Q: Which surface does this 65-residue minibinder cover on its target, a GCN5-related N-acetyltransferase from Pararhodospirillum?

Target: MSPPEILAVGGEAALVLAVLHEAAFAPRRERPWSAGEIRDLLLLPGVSALLAGQDPPLGMVMVQVTAGEAEILTLAVDPEARRCGVGGLMLDHALRLARHQGALTMLLEVAEDNPPALALYNSRDFTPRGRRPRYYSRDDGSTADALILGRCLRDLKG

Starting binder: MRYIDLSDLSPEDREELFLAFLISMLISLMKRHERASGRRRRRISRMIELVAAFIPRVLRARARR

A model of the two together, with the target as the first chain:
């Protein structure tokens, strides 16, 4: 399968992005972001959204760059596409976008009980920087810690 | 950095692209709904309702161009 085109999108894509976010996060019992919330985030300074432009779209990432730091706000891959490399592709483009916009580091937060996401970030040279206890609340009442991961962007190729 | 710049597309062409994405997502969700049960089926039904409510509005707007 050919890799999808990566599209830089704005608020016109908010519903597409919200459907992807729900597909990725509702099975983890995490609250999905609405199209309205996504549109509002895209109005904030430094926020960008990328979409995997295949049929149907199967991945998205939102990133914010401020003052030389970048943060992945969300990375959502449709569960039926997880082993197709879409998550890695989206992350690679987010890293390049952030460096192009002047970021020296990329940070993110990920649930401690999300092994596929942890494996993806480790494969892209993210390393531990901290932990927030009981950061995620789930709809069954359980909680999970957030791991804070970071990566230097100076050595990024491309 | 390598990503597709959509600036060459008209607003109408961008709308058509995202309409096509919504239709393909709807078809995919309907197939998954047939295979799903319980909580997963209810989640997929909500996503189907969101997408399906939007498409007729977009199609009527397209017809005026």
């Amino acid at each position: 399968m050919s890799p999808p085109e990566i599209l830089a999108v704005g608020g016109e894509a908010a519903l597409v992005l919200a459907v992807l976010h729900e597909a990725a996060f509702a099975p983890r019992r995490e609250r999905p972001w609405s199209a309205g919330e996504i549109r509002d985030l895209l109005l904030l300074p430094g926020v960008s959204a990328l979409l995997a432009g295949q049929d149907p779209p199967l991945g998205m990432v939102m990133v914010q760059v401020t003052a030389g730091e970048a943060e992945i706000l969300t990375l959502a891959v449709d569960p039926e596409a997880r082993r197709c490399g879409v998550g890695g592709l989206m992350l690679d483009h987010a890293l390049r976008l952030a460096r192009h916009q002047g970021a020296l580091t990329m940070l993110l937060e990920v649930a401690e009980d999300n092994p596929p996401a942890l494996a993806l970030y480790n494969s892209r040279d993210f390393t531990p920087r901290g932990r927030r206890p009981r950061y995620y609340s789930r709809d069954d009442g359980s909680t999970a810690d957030a791991l804070i991961l970071g990566r230097c962007l100076r050595d990024l190729k491309g | 950095m390598r990503y597709i710049d959509l600036s060459d597309l008209s607003p109408e062409d961008r709308e058509e692209l995202f309409l096509a994405f919504l239709i393909s997502m709807l078809i995919s969700l309907m197939k998954r709904h047939e295979r799903a049960s319980g909580r997963r089926r209810r989640r997929i039904s909500r996503m189907i309702e969101l997408v399906a409510a939007f498409i007729p509005r977009v199609l009527r707007a397209r017809a005026r161009r």

A: The binder's short strand pairs with the target's strand at Ile6. Its two helices cover a hydrophobic patch around target Val16, Val19 and Pro57, bordered by acidic Glu22, Asp78 and Glu80. All structures and binding changes here are computed, not measured.

Q: Does swapping binder methionine 1 to serine weaken or strengthen the grip?

A: It strengthens the predicted grip greatly. Met1, at the binder's tip, has no lasting contact, whereas Ser1 rests against target Pro3 and Leu89 and hydrogen-bonds to His93. A small polar residue probably helps anchor this end. The candidate becomes the parent sequence.

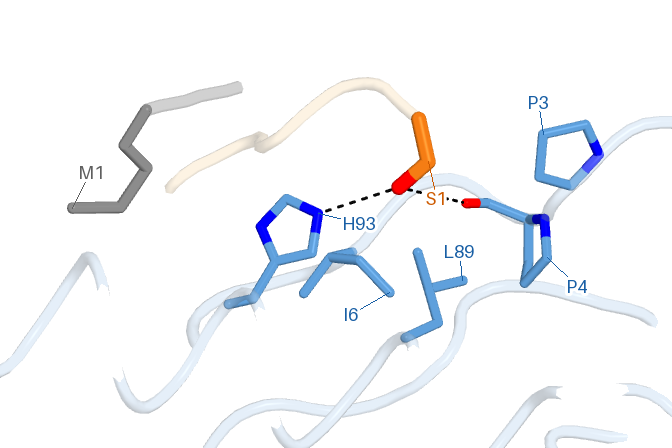
Methionine 1 to serine near target Pro3, Leu89 and His93, with the old side chain gray, the new one orange and target residues blue. Only one of the repeated predictions is pictured each time, with dashes for its possible hydrogen bonds; only those that persist from model to model count as bonds in the text.

Q: What's the likely effect of serine 28 to asparagine?

A: Likely no real change. In the first helix, Ser28 grazes target Pro56. The longer asparagine meets it more fully, to no apparent benefit, so the parent stays.

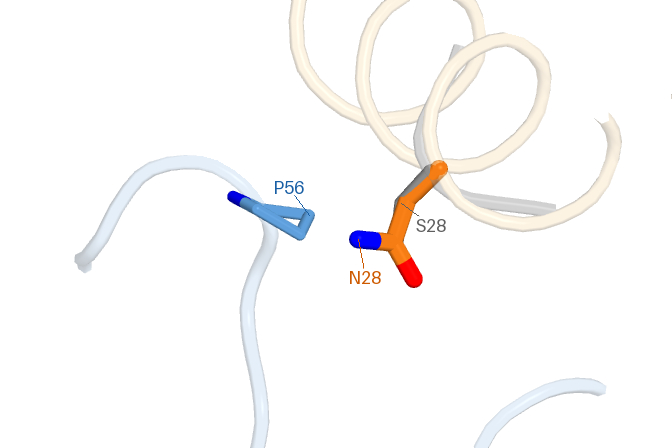
Serine 28 to asparagine beside target Pro56.

Q: Does arginine 43 to methionine bring stronger binding than the parent's?

A: Yes, stronger binding is predicted. Both side chains reach from the second helix to target Ala26 and Pro27, nonpolar partners that plausibly prefer uncharged methionine. Binder Arg39 also gains a hydrogen bond to Ala26's backbone and contact with target Arg29. This swap carries forward.

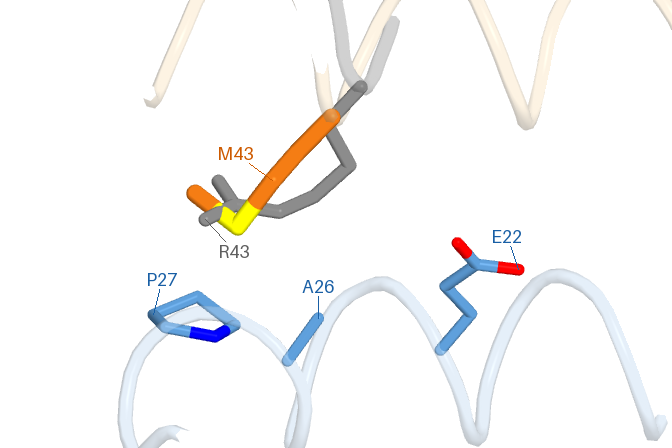
Arginine 43 to methionine near target Glu22, Ala26 and Pro27.

Q: With leucine 6 to methionine, methionine 25 to glutamine and arginine 32 to proline, would the binder hold more firmly?

A: No, far less firmly in the model, which finds no reliable bound arrangement. In the parent, loop residue Leu6 touches target Leu7 and Val9. In the first helix, Met25 sits among target Val16, Val19, Leu20 and Pro57, and Arg32 forms salt bridges with Asp78 and Glu80. Glutamine brings polarity to a greasy patch, and proline removes a charge and disrupts helices, but blame cannot be divided. The parent stands.

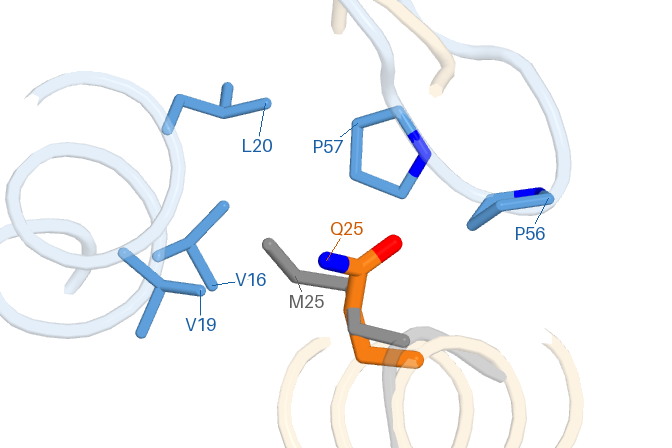
Methionine 25 to glutamine, overlaid on the parent's pose near target Val16, Val19, Leu20 and Pro57.

Q: Would you expect leucine 17 to valine, phenylalanine 21 to tyrosine and arginine 39 to alanine to destabilise the complex?

A: Yes, it is likely destabilised, and the candidate is dropped. In the first helix, Val17 loses leucine's faint touch on target Leu7, while Tyr21 keeps phenylalanine's partners, Leu7, Leu51 and Pro57, and adds Gly53. In the second, Ala39 gives up arginine's contacts, including a salt bridge to target Asp139. Any of these swaps could be responsible.

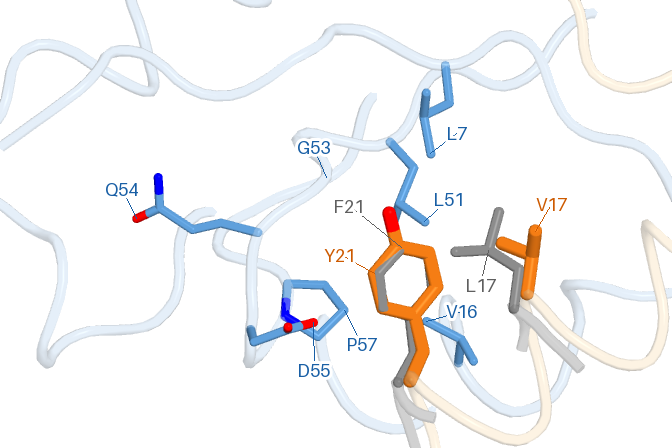
Phenylalanine 21 to tyrosine and leucine 17 to valine near target Leu7, Leu51 and Pro57.

Q: Does lysine 31 to arginine loosen or tighten the grip?

A: Neither, the predicted grip is essentially unchanged. This first-helix position keeps its charge and engages the target with neither side chain. Lysine stays.

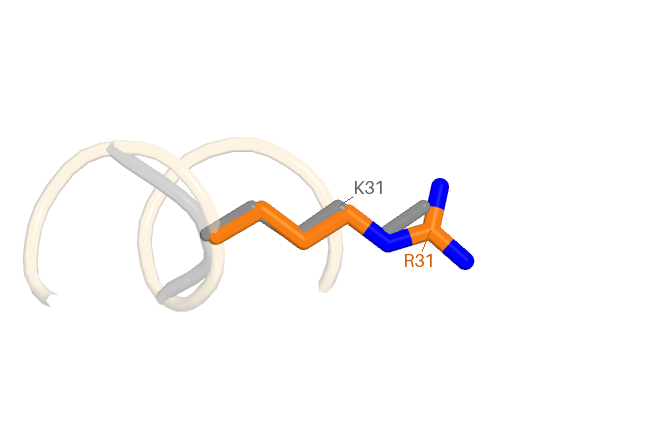
Lysine 31 to arginine, with no target residue close enough to draw.

Q: What is serine 28 to aspartate likely to do?

A: Likely a large loss in binding, so serine remains. Ser28 only brushes target Pro56, yet with aspartate the model cannot place the binder dependably. Similarly sized asparagine is tolerated, which suggests that the negative charge is repelled by nearby target Asp78 and Glu80.

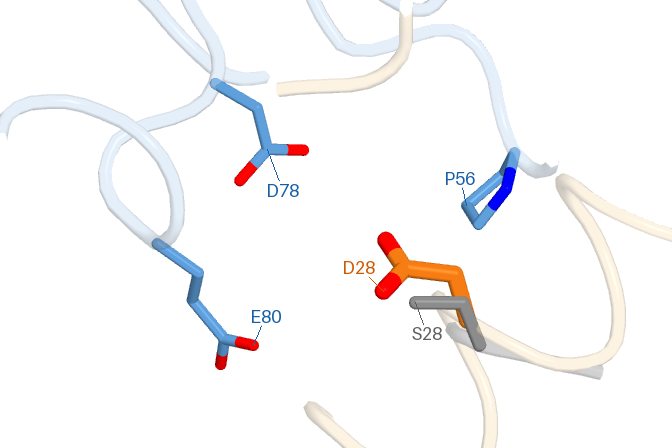
Serine 28 to aspartate, overlaid on the parent's pose near target Pro56, Asp78 and Glu80.

Q: Do serine 24 to tryptophan, arginine 32 to valine and arginine 35 to methionine bring stronger binding?

A: No, predicted binding weakens sharply, leaving no trustworthy pose. All lie in the first helix. Tryptophan may crowd target Pro56, where Ser24 fits, and the other swaps remove the charges that pair with target Asp78 and Glu80. Their separate effects are unknown, and none is kept.

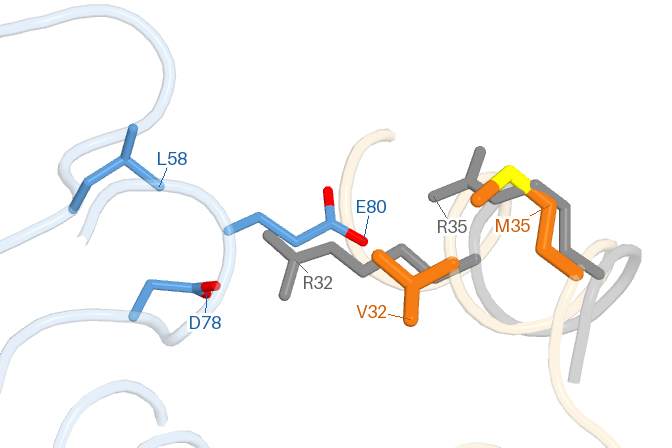
Arginine 32 to valine and arginine 35 to methionine, overlaid on the parent's pose near target Asp78 and Glu80.

Q: Would aspartate 5 to phenylalanine give a firmer hold?

A: No, a less firm one is predicted. Either strand residue touches target Ala8, but with phenylalanine, binder Leu6 loses its backbone hydrogen bond to Ala8, and Ser1 leaves target Leu89. The bulky ring may disturb the strand pairing. Aspartate stays.

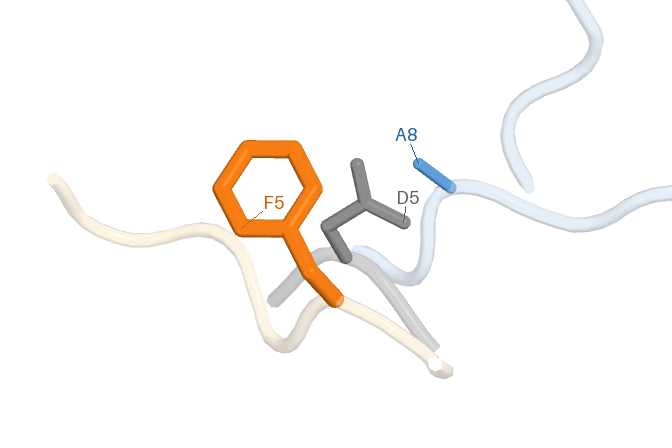
Aspartate 5 to phenylalanine beside target Ala8.

Q: Would methionine 30 to lysine with arginine 32 to lysine destabilise the complex?

A: Yes, it likely would, so the parent holds. Position 30, also in the first helix, has no stable target contact either way. Lys32 keeps the salt bridge to target Asp78 but loses the one to Glu80. Arginine's broader charged group may span these acids better, though that swap is not isolated.

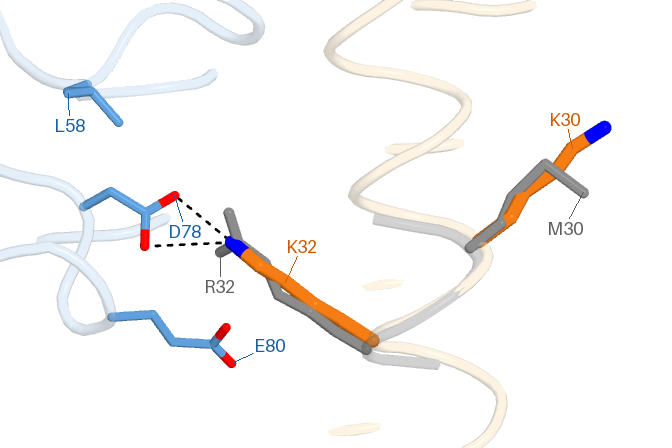
Arginine 32 to lysine and methionine 30 to lysine, with target Leu58, Asp78 and Glu80.

Q: Do isoleucine 4 to threonine, leucine 6 to isoleucine and phenylalanine 18 to tryptophan weaken or strengthen the grip?

A: They weaken the predicted grip and are discarded. Thr4, in the strand, gains a hydrogen bond to target Glu5, but it and binder Ile6 both lose touch with target Leu7. In the first helix, Trp18 adds target Val16 and Leu51 to phenylalanine's Val9, Glu12 and Ala13. The ring's wider reach evidently does not rescue this combination.

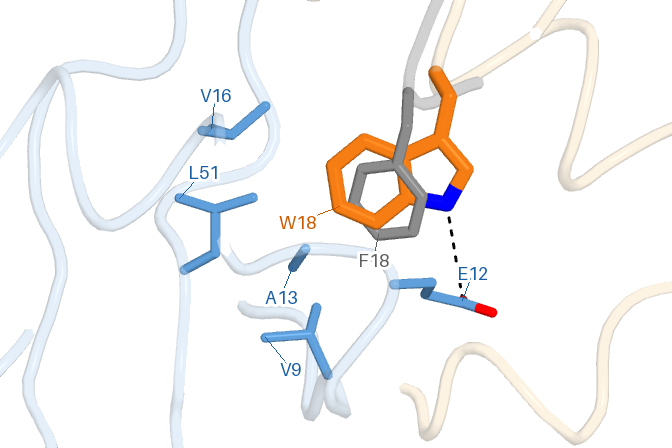
Phenylalanine 18 to tryptophan near target Val9, Glu12, Ala13, Val16 and Leu51.

Q: What's the likely effect of phenylalanine 18 to isoleucine with arginine 46 to histidine?

A: Likely a gain in binding. Ile18 keeps target Glu12 and Ala13 while releasing Val9. In the second helix, His46 replaces arginine's salt bridge to target Glu22 with a hydrogen bond. The smaller residues may seat the helices better, but the contacts do not clearly explain the gain or credit either swap. Both join the parent sequence.

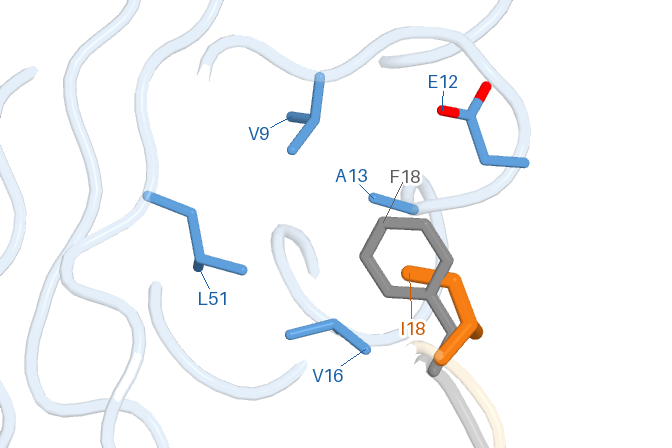
Phenylalanine 18 to isoleucine near target Val9, Glu12 and Ala13.

Q: Does methionine 47 to glutamine bring stronger binding?

A: No, computed binding weakens. Met47, in the second helix, lies against target Val19, Glu22 and Ala23. Glutamine hydrogen-bonds to Glu22 and Val19's backbone, but nonpolar contact shrinks and binder His46 loses its bond to Glu22. The new bonds apparently fail to repay those losses, so methionine stays.

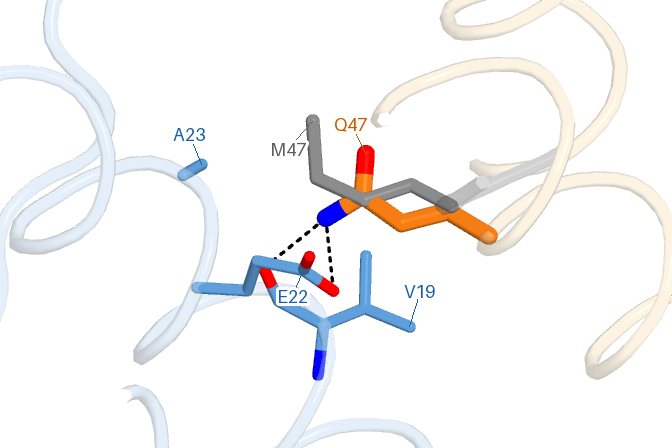
Methionine 47 to glutamine near target Val19, Glu22 and Ala23.

Q: With phenylalanine 21 to valine, would the binder hold more firmly?

A: No, about as firmly as before in the model. Valine keeps target Pro57 and trades Leu7, Leu51 and Gly53 for Val16 and Gln54, while binder Leu17 settles against Leu7, perhaps compensating. The parent is unchanged.

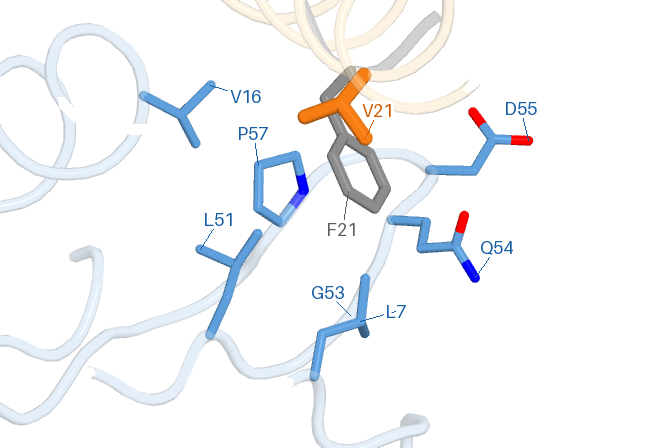
Phenylalanine 21 to valine near target Leu7, Val16, Gln54 and Pro57.

Q: Would serine 28 to asparagine destabilise the current parent's complex?

A: No, stability likely stays the same. Both small, neutral side chains now rest against target Pro56, and serine is retained.

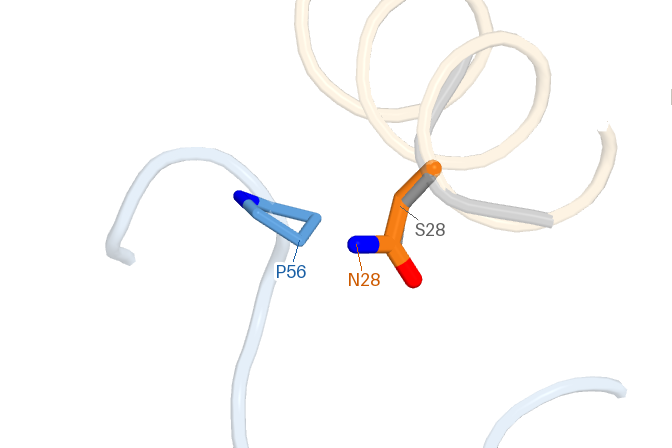
Serine 28 to asparagine next to target Pro56.

Q: Do phenylalanine 21 to valine, isoleucine 27 to arginine and phenylalanine 54 to glutamate weaken or strengthen the grip?

A: They strengthen the predicted grip and carry forward. Val21 again meets target Val16, Gln54 and Pro57. Position 27, in the first helix, stays clear of the target, and Glu54, in the second, touches target Leu15 as phenylalanine does. Valine alone is neutral, so the other swaps or the combination probably matter, though the contacts do not show how.

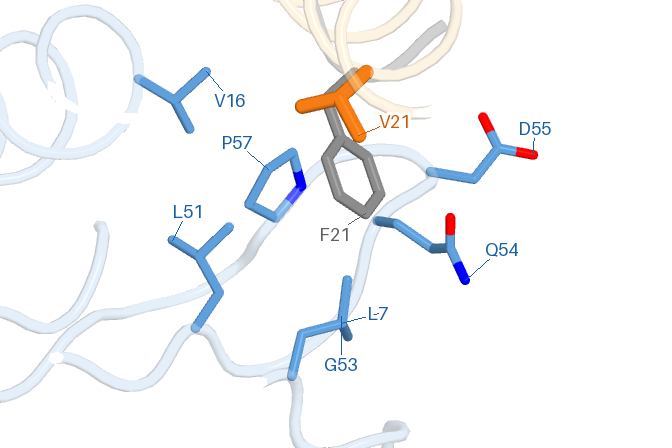
Phenylalanine 21 to valine among target Leu7, Val16, Gln54 and Pro57.

Q: What's the likely effect of arginine 39 to histidine?

A: Likely no real change, so arginine stays. Histidine loses the links to target Ala26 and Asp139, but also ends a like-charge encounter with target Arg29, while binder Arg32 regains its salt bridge to Glu80. These effects may cancel.

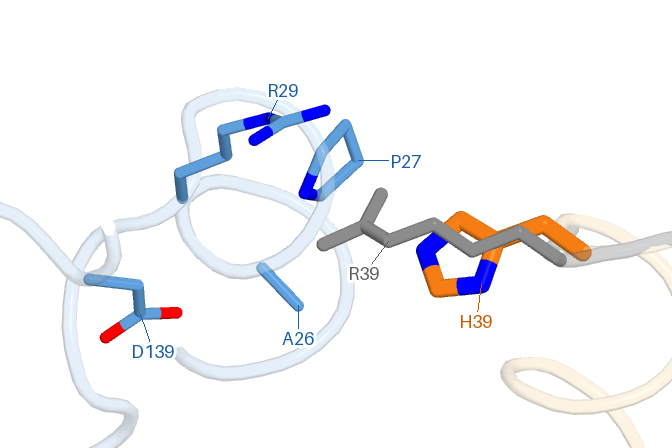
Arginine 39 to histidine near target Ala26, Pro27, Arg29 and Asp139.

Q: Which design is best overall?

A: The parent carrying Ser1, Ile18, Val21, Arg27, Met43, His46 and Glu54. It is predicted to bind far better than the start, with a confidently modelled interface.

Final binder: SRYIDLSDLSPEDREELILAVLISMLRSLMKRHERASGRRRRMISHMIELVAAEIPRVLRARARR

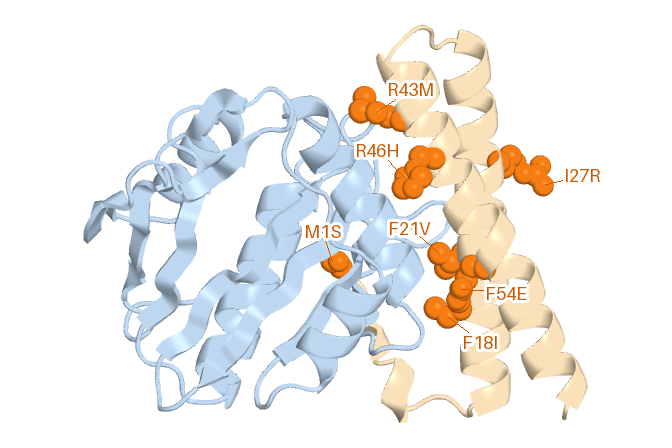
The final complex, with the target pale blue, the binder pale orange and side chains that differ from the start as orange spheres.

Q: What does this target want from a binder?

A: The predictions favor a small polar residue at binder position 1 and undisturbed backbone pairing with target Ile6 and Ala8. They favor nonpolar side chains over the hydrophobic surface, especially methionine at binder 43 and 47 and probably at 25, while 18 and 21 need no aromatic ring. At the acidic rim, the best design keeps Arg32 and Arg35 facing target Asp78 and Glu80, and His46 bonding to Glu22, although these positions are only varied in combinations. Binder positions 31 and 39 allow some latitude. The predictions argue against aspartate at 28, phenylalanine at 5 and glutamine at 47, and less conclusively against bulk at 24 or losing the charge at 32.